Our target is the sulfur carrier subunit of molybdopterin synthase from Drosophila melanogaster, a small protein involved in making the molybdenum cofactor. The site we are looking at is mostly strands and loops, with hydrophobic side chains lying among charged ones.

Here is the target sequence: MNADGPVVNVHVLFFAKSRELANTPRSTVEVPTEITATELLDHLVSKFGLTSIRDNLILAHNESYIDNLSDRILFKEGDELAIIPPLSGG

And here is our starting binder, an antibody Fv: VH: QVQLVQSGAEVKKPGASVKVSCKASGYTFTDYYIHWVRQAPGQGLEWMGRIYADTGIAKYAPRLQDRVTMTRDTSTSTVYMELSSLRSEDTAVYYCARAEDPRNPLDYWGQGTTVTVSS VL: DVVMTQSPLSLPVTLGQPASISCKSSQSLYISNIGNLLNWFQQRPGQSPRRLIYEASNRDSGVPDRFSGSGSGTDFTLKISRVEAEDVGVYYCMQNKKLPHTFGQGTRLEIK

Backbone model:
């Protein structure tokens, strides 16, 4: 992470394929209180080995979808961040 | 096969609390959210909130946030919804429903639990 | 809150004829790389709701192909190509883009 400034801990939640790749259902991750969605996604992909699904991952902050990767995200201590994989078929 | 089995009907007086259970089977309980949705007689559906079974972290509809609590017990694969300070307008059928992740909501529903609030 | 408005609220249909239900949201339900976070549910008399459609157009397993969903942004439609007696019930749209999740008022489908 390239940001200097205050940080908080967030609960990162992994589902289906992202959970398999991360080898954990969840992790506590220290993140800057303000970061772009692109920077956040790239960091998480690198940290948790999600490269194979990177282009189709969806982020949701406290169940609010991040639909624009240029958006800045403001985190508070204990926030949830869901790593939602591509559709697994159904 | 996936099943959500809810506790039986309840009759309560105004001001009391009710706690409804939802027991899951047929899937890995901790991989899923459980949502609660209620339906007053002759009315539509109202989303109440959800809990993530793994973390136990719940989010509630703002209208109910002061009165609703959701918890879970991973050892019994059971979710609980407690609604306090009951009023007559809380008379409804209460449903639990499963969601795999935030984009795939409410794919399986419990049978519903009738809660009647009357003096 | 995102307001979901269904029309019509009452839909009498002759058996074997098509039916169409409209759902409009007060704001766009579109998310890039996902699509539209709009779901359709059927509630038969005396039963729990059952999901028919997710992400506007994806039919759930076991849902007959006479049911189809379409639309984008704020305007969505559920179609039944040939109504059967078992289709009687109330149909709800629901958005899951924002909390709280919100439902339309319901459309009561009846055979006349």

Binder residues carry HC for the heavy chain or LC for the light chain, and numbering runs sequentially along each chain. Every structure and binding change here is a computational prediction, not an observation. We compare each candidate with the working design, the best one so far.

We begin with HC aspartate 101 to asparagine, in CDR-H3. This variant is predicted to preserve affinity, and we leave it behind. Both side chains rest against target Phe15, which suggests that this contact does not need the negative charge.

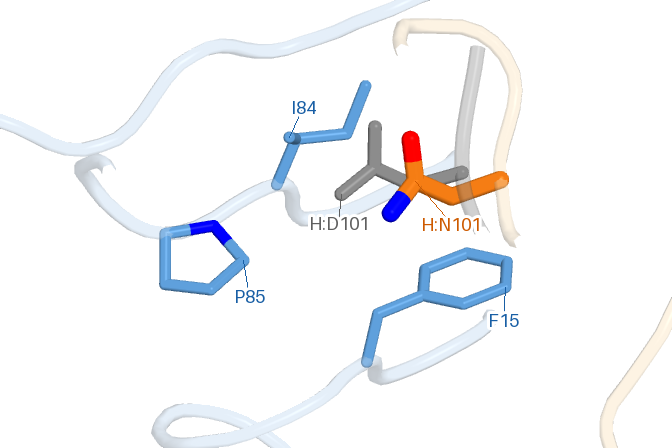
HC aspartate 101 to asparagine, with the old side chain gray, the new one orange, and target Phe15, Ile84 and Pro85 blue. In every panel, a dashed line is a polar contact in that particular model; a bond that most other predictions lack is treated as absent in the text.

Next is LC histidine 101 to arginine, in CDR-L3. Our model suggests that it slightly enhances recognition, and it enters the working design. Histidine only grazes target Glu63, whereas arginine forms a salt bridge with it and a hydrogen bond to its backbone. A longer, positive side chain plausibly suits this acidic loop residue.

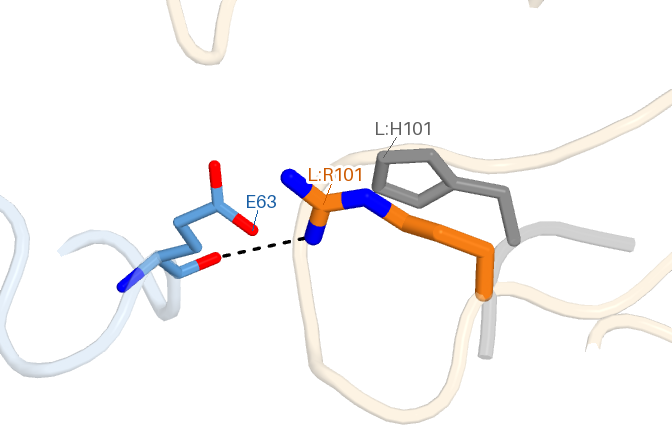
LC histidine 101 to arginine, beside target Glu63.

On this new background, we revisit HC aspartate 101 to asparagine. In the computation it appears neutral again, so aspartate stays. The contact with target Phe15 persists, while gains and losses elsewhere on the heavy chain may cancel out.

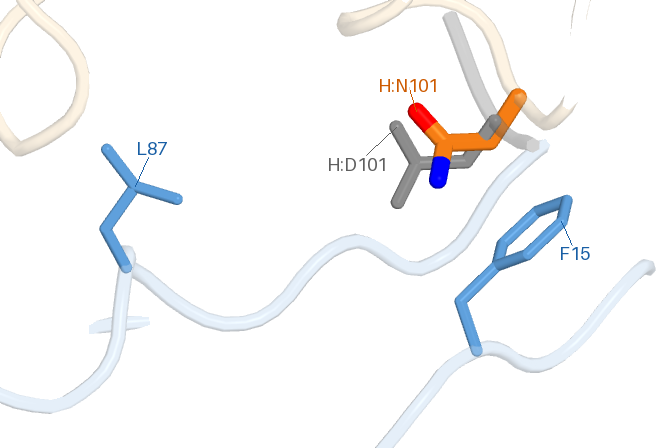
HC aspartate 101 to asparagine, with target Phe15 and Leu87.

Now take LC isoleucine 31 to leucine, in CDR-L1. It probably makes no difference to predicted binding, and is not kept. Leucine holds the contacts with target Tyr65 and Asp67 and adds target Ile58, but exchanging such similar hydrophobic residues brings no apparent benefit.

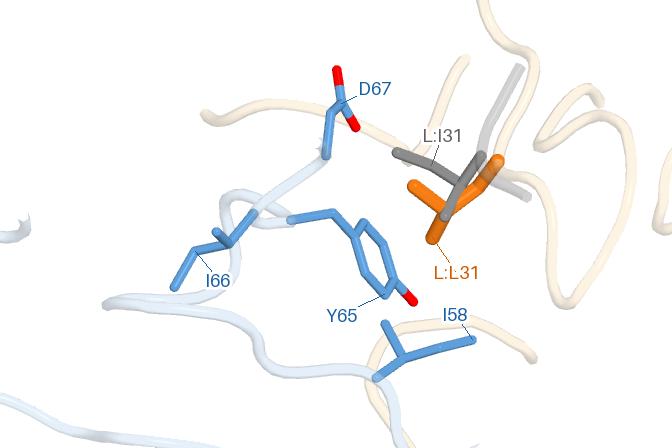
LC isoleucine 31 to leucine, with target Ile58, Tyr65, Ile66 and Asp67.

Back in CDR-H3, we have HC arginine 103 to valine. This variant is predicted to lower affinity, so arginine stays. Arginine lies along target Ile84, Pro86 and Leu87 and hydrogen-bonds to the backbone of target Pro85. Valine keeps much of that packing and the main-chain bond to target Tyr65, but loses both prolines. It may be too short for this stretch, and its side chain cannot donate a hydrogen bond.

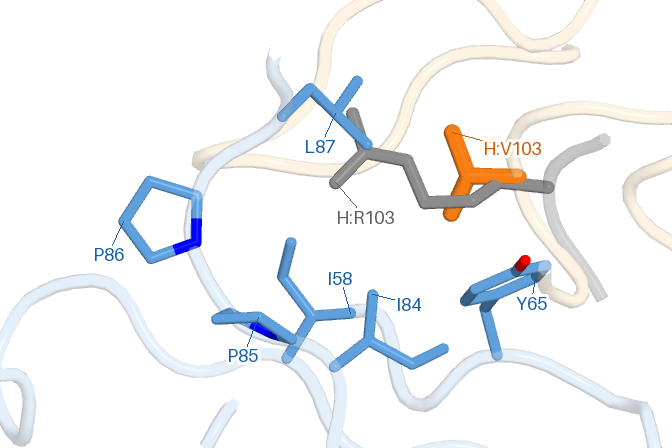
HC arginine 103 to valine, with target Ile58, Tyr65 and Ile84 through Leu87.

What about LC isoleucine 31 to histidine? Our model suggests that recognition is essentially unaffected, and we keep isoleucine. Histidine still touches target Tyr65, trading target Asp67 for target Ile58 and a hydrogen bond to the backbone of target Ile66. The position seems to tolerate quite different chemistry.

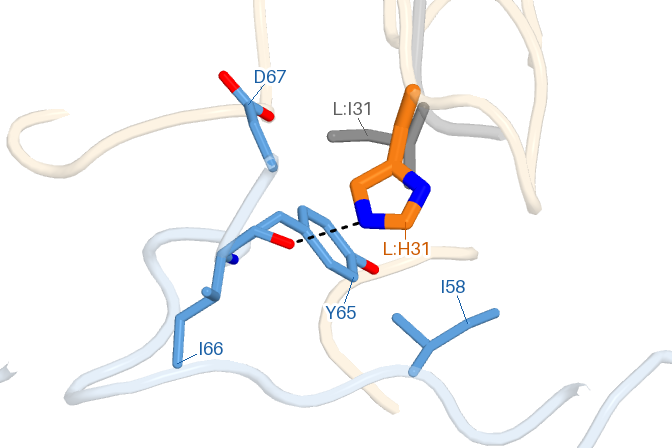
LC isoleucine 31 to histidine, with target Ile58, Tyr65, Ile66 and Asp67.

Then comes HC arginine 103 to isoleucine. In the computation it appears to compromise binding, and we drop it. The complex cannot be modelled reliably, so we have no new contacts to inspect. Taken with valine, it suggests that a beta-branched hydrophobic residue is a poor substitute for arginine's long, flexible, charged side chain.

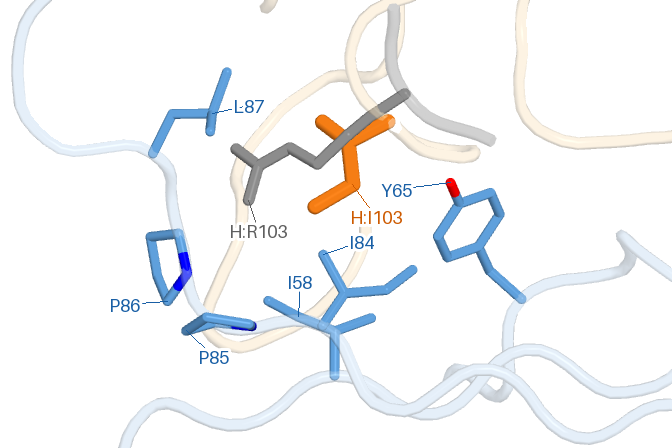
HC arginine 103 to isoleucine, with target Ile58, Tyr65 and Ile84 through Leu87.

We turn to LC arginine 101 to tyrosine. By prediction, it probably impairs binding, so the working design stands. This candidate's placement on the target is also uncertain. Tyrosine lacks the charge for a salt bridge with target Glu63, but that explanation rests on chemistry alone.

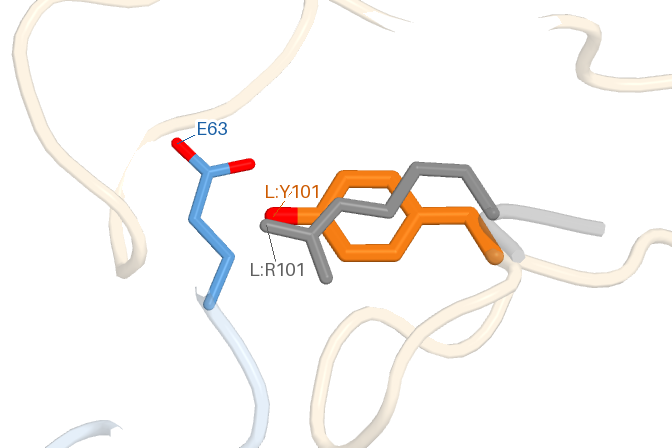
LC arginine 101 to tyrosine, beside target Glu63.

Over in CDR-H2, consider HC aspartate 54 to tryptophan. This variant is predicted to enhance affinity, and we carry it forward. Aspartate touches target Arg26 and forms a salt bridge with it; tryptophan keeps the contact without the bridge. A broad aromatic ring can be a good partner for arginine, and the neighbours may help too: HC Asp31 now pairs with target Arg26, and HC Tyr33 gains packing and a hydrogen bond with target Glu80.

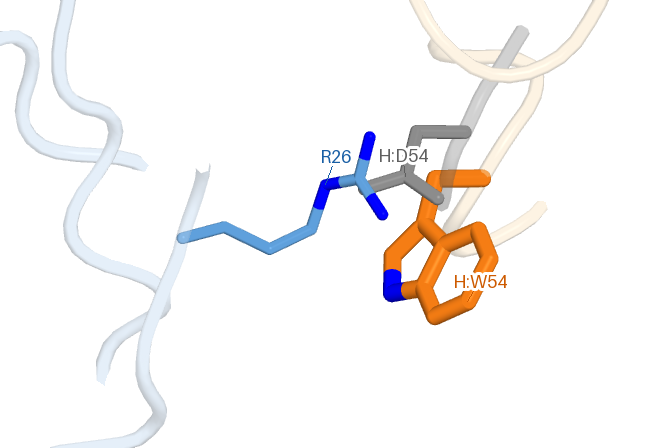
HC aspartate 54 to tryptophan, beside target Arg26.

The next candidate combines HC aspartate 101 to asparagine with two CDR-L1 changes, LC isoleucine 34 to valine and LC leucine 37 to serine. Our model suggests that the combination enhances recognition, and all three join the working design.

By this stage HC Asp101 only brushes target Phe15 and Glu63, whereas asparagine settles against target Phe15 and Ile84. The smaller light-chain residues keep their partners, LC Val34 on target Ile58 and Tyr65, and LC Ser37 on target Tyr65. HC Glu100 also reaches target Phe15, and HC Arg103 reaches target Ile58. Perhaps CDR-H3 now fits this hydrophobic surface more closely, but we cannot credit any single change.

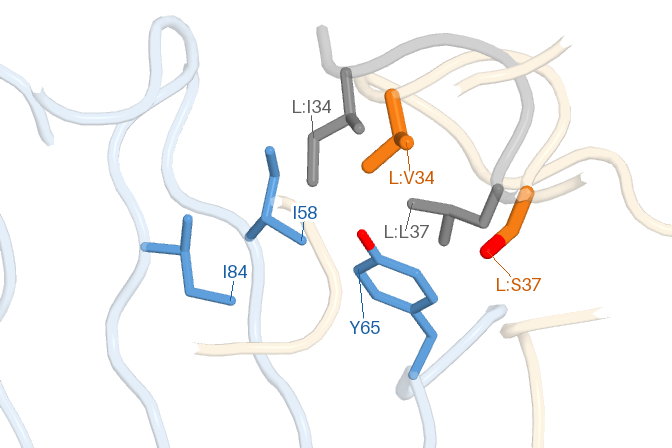
LC isoleucine 34 to valine and LC leucine 37 to serine, with target Ile58, Tyr65 and Ile84.

Another combination brings HC tyrosine 52 to histidine and HC lysine 59 to histidine, both in CDR-H2, together with HC arginine 103 to leucine. In the computation it appears to compromise binding severely, and none is kept.

HC His52 still touches target Leu13, but loses tyrosine's contact with target Glu80 and its hydrogen bond to target Arg26. HC His59 stays against target Asn62 without lysine's salt bridge to target Asp79. HC Leu103 retains arginine's contacts with target Ile58, Tyr65 and Ile84. The lost polar interactions are plausible causes, though we cannot separate the three effects.

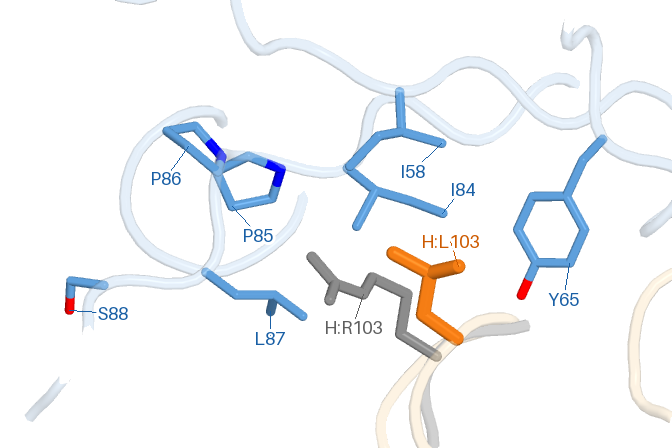
HC arginine 103 to leucine, with target Ile58, Tyr65 and Ile84 through Ser88.

Now we look at HC tryptophan 54 to aspartate, which restores the starting residue. It probably impairs binding, by a large predicted margin, so tryptophan stays. The direct salt bridge to target Arg26 returns, but HC Asp31 loses its own, and HC Tyr33 lets go of target Glu80. This mirrors the forward change, suggesting that tryptophan supports a better arrangement of the surrounding contacts.

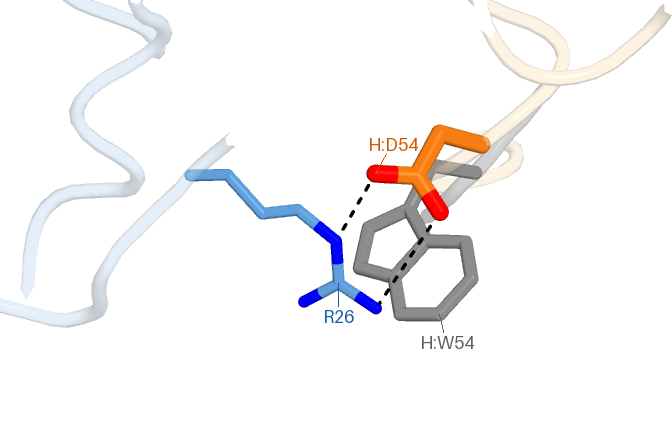
HC tryptophan 54 to aspartate, beside target Arg26.

In CDR-H1, we have HC tyrosine 33 to phenylalanine. This variant is predicted to enhance affinity, and becomes the working design. The ring still lies against target Leu13, Glu63 and Glu80, and only the hydrogen bond to target Glu80 disappears. The contacts alone do not explain the gain; possibly burying the hydroxyl costs more than its bond repays.

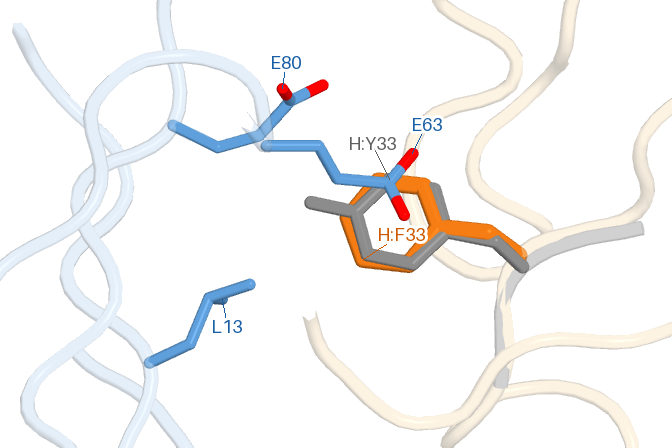
HC tyrosine 33 to phenylalanine, with target Leu13, Glu63 and Glu80.

We return to LC arginine 101 to tyrosine in this setting. Our model suggests that it greatly hinders recognition, and arginine remains. Tyrosine keeps the hydrogen bond to the backbone of target Glu63, but gives up both the salt bridge and the packing there. The backbone bond by itself seems insufficient.

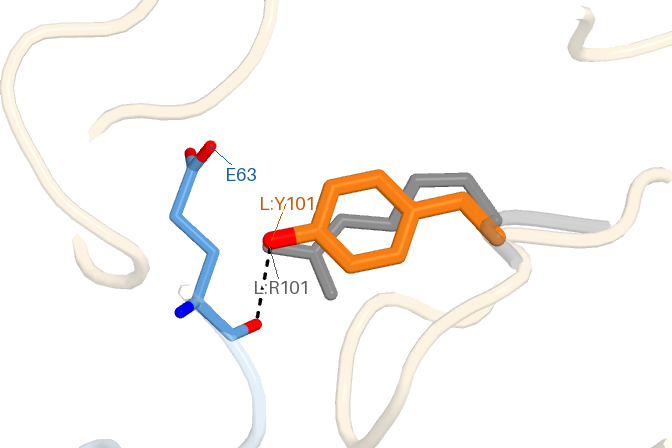
LC arginine 101 to tyrosine, with target Glu63.

Then take HC isoleucine 57 to leucine, in CDR-H2. It probably leaves predicted binding unchanged, so we keep isoleucine. Either isomer sits against target Gly78, with no other contact shifting.

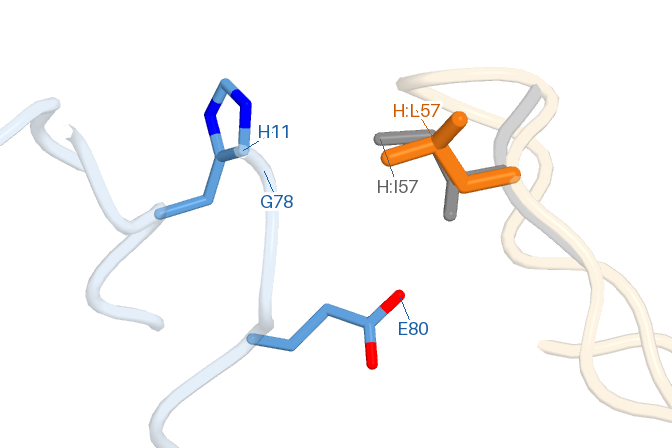
HC isoleucine 57 to leucine, with target His11, Gly78 and Glu80.

The best design overall therefore carries HC Phe33, Trp54 and Asn101, along with LC Val34, Ser37 and Arg101. It is predicted to bind far better than the start, and its interface is modelled with confidence.

Here is its sequence: VH: QVQLVQSGAEVKKPGASVKVSCKASGYTFTDYFIHWVRQAPGQGLEWMGRIYAWTGIAKYAPRLQDRVTMTRDTSTSTVYMELSSLRSEDTAVYYCARAENPRNPLDYWGQGTTVTVSS VL: DVVMTQSPLSLPVTLGQPASISCKSSQSLYISNVGNSLNWFQQRPGQSPRRLIYEASNRDSGVPDRFSGSGSGTDFTLKISRVEAEDVGVYYCMQNKKLPRTFGQGTRLEIK

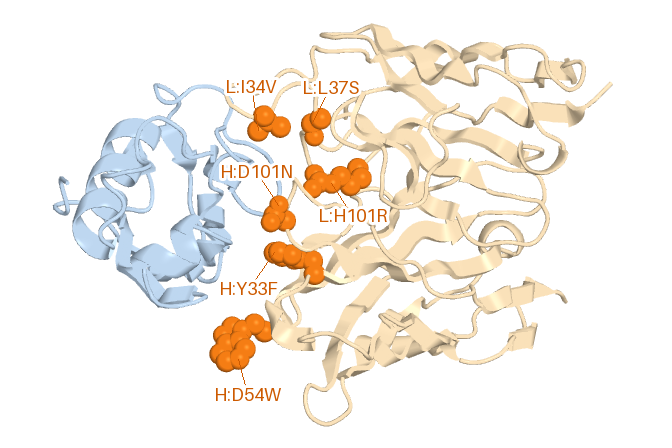
The whole final complex, with the target pale blue, the binder pale orange, and side chains that differ from the start as orange spheres.

So what does this target want from a binder? The predictions favor positive charge facing its acidic residues: LC Arg101 on target Glu63, accompanied in the model by HC Arg50 on target Glu63 and Glu80, and HC Lys59 on target Asp79. At target Arg26 they favor tryptophan at HC 54, with HC Asp31 supplying the salt bridge and HC Tyr52 a hydrogen bond. At HC 33, against target Leu13, Glu63 and Glu80, they prefer a ring without a hydroxyl.

The hydrophobic surface of target Phe15, Ile58, Tyr65 and Ile84 is covered by CDR-H3 and CDR-L1, with HC Pro102 and Arg103 making main-chain hydrogen bonds to target Tyr65. Here the predictions favor a long arginine at HC 103 and, as a set, neutral HC Asn101 with small LC Val34 and Ser37. LC 31 and HC 57 tolerate the alternatives tried. What the predictions advise against is tyrosine at LC 101, valine or isoleucine at HC 103, aspartate at HC 54, and histidines at HC 52 and 59 combined with leucine at HC 103.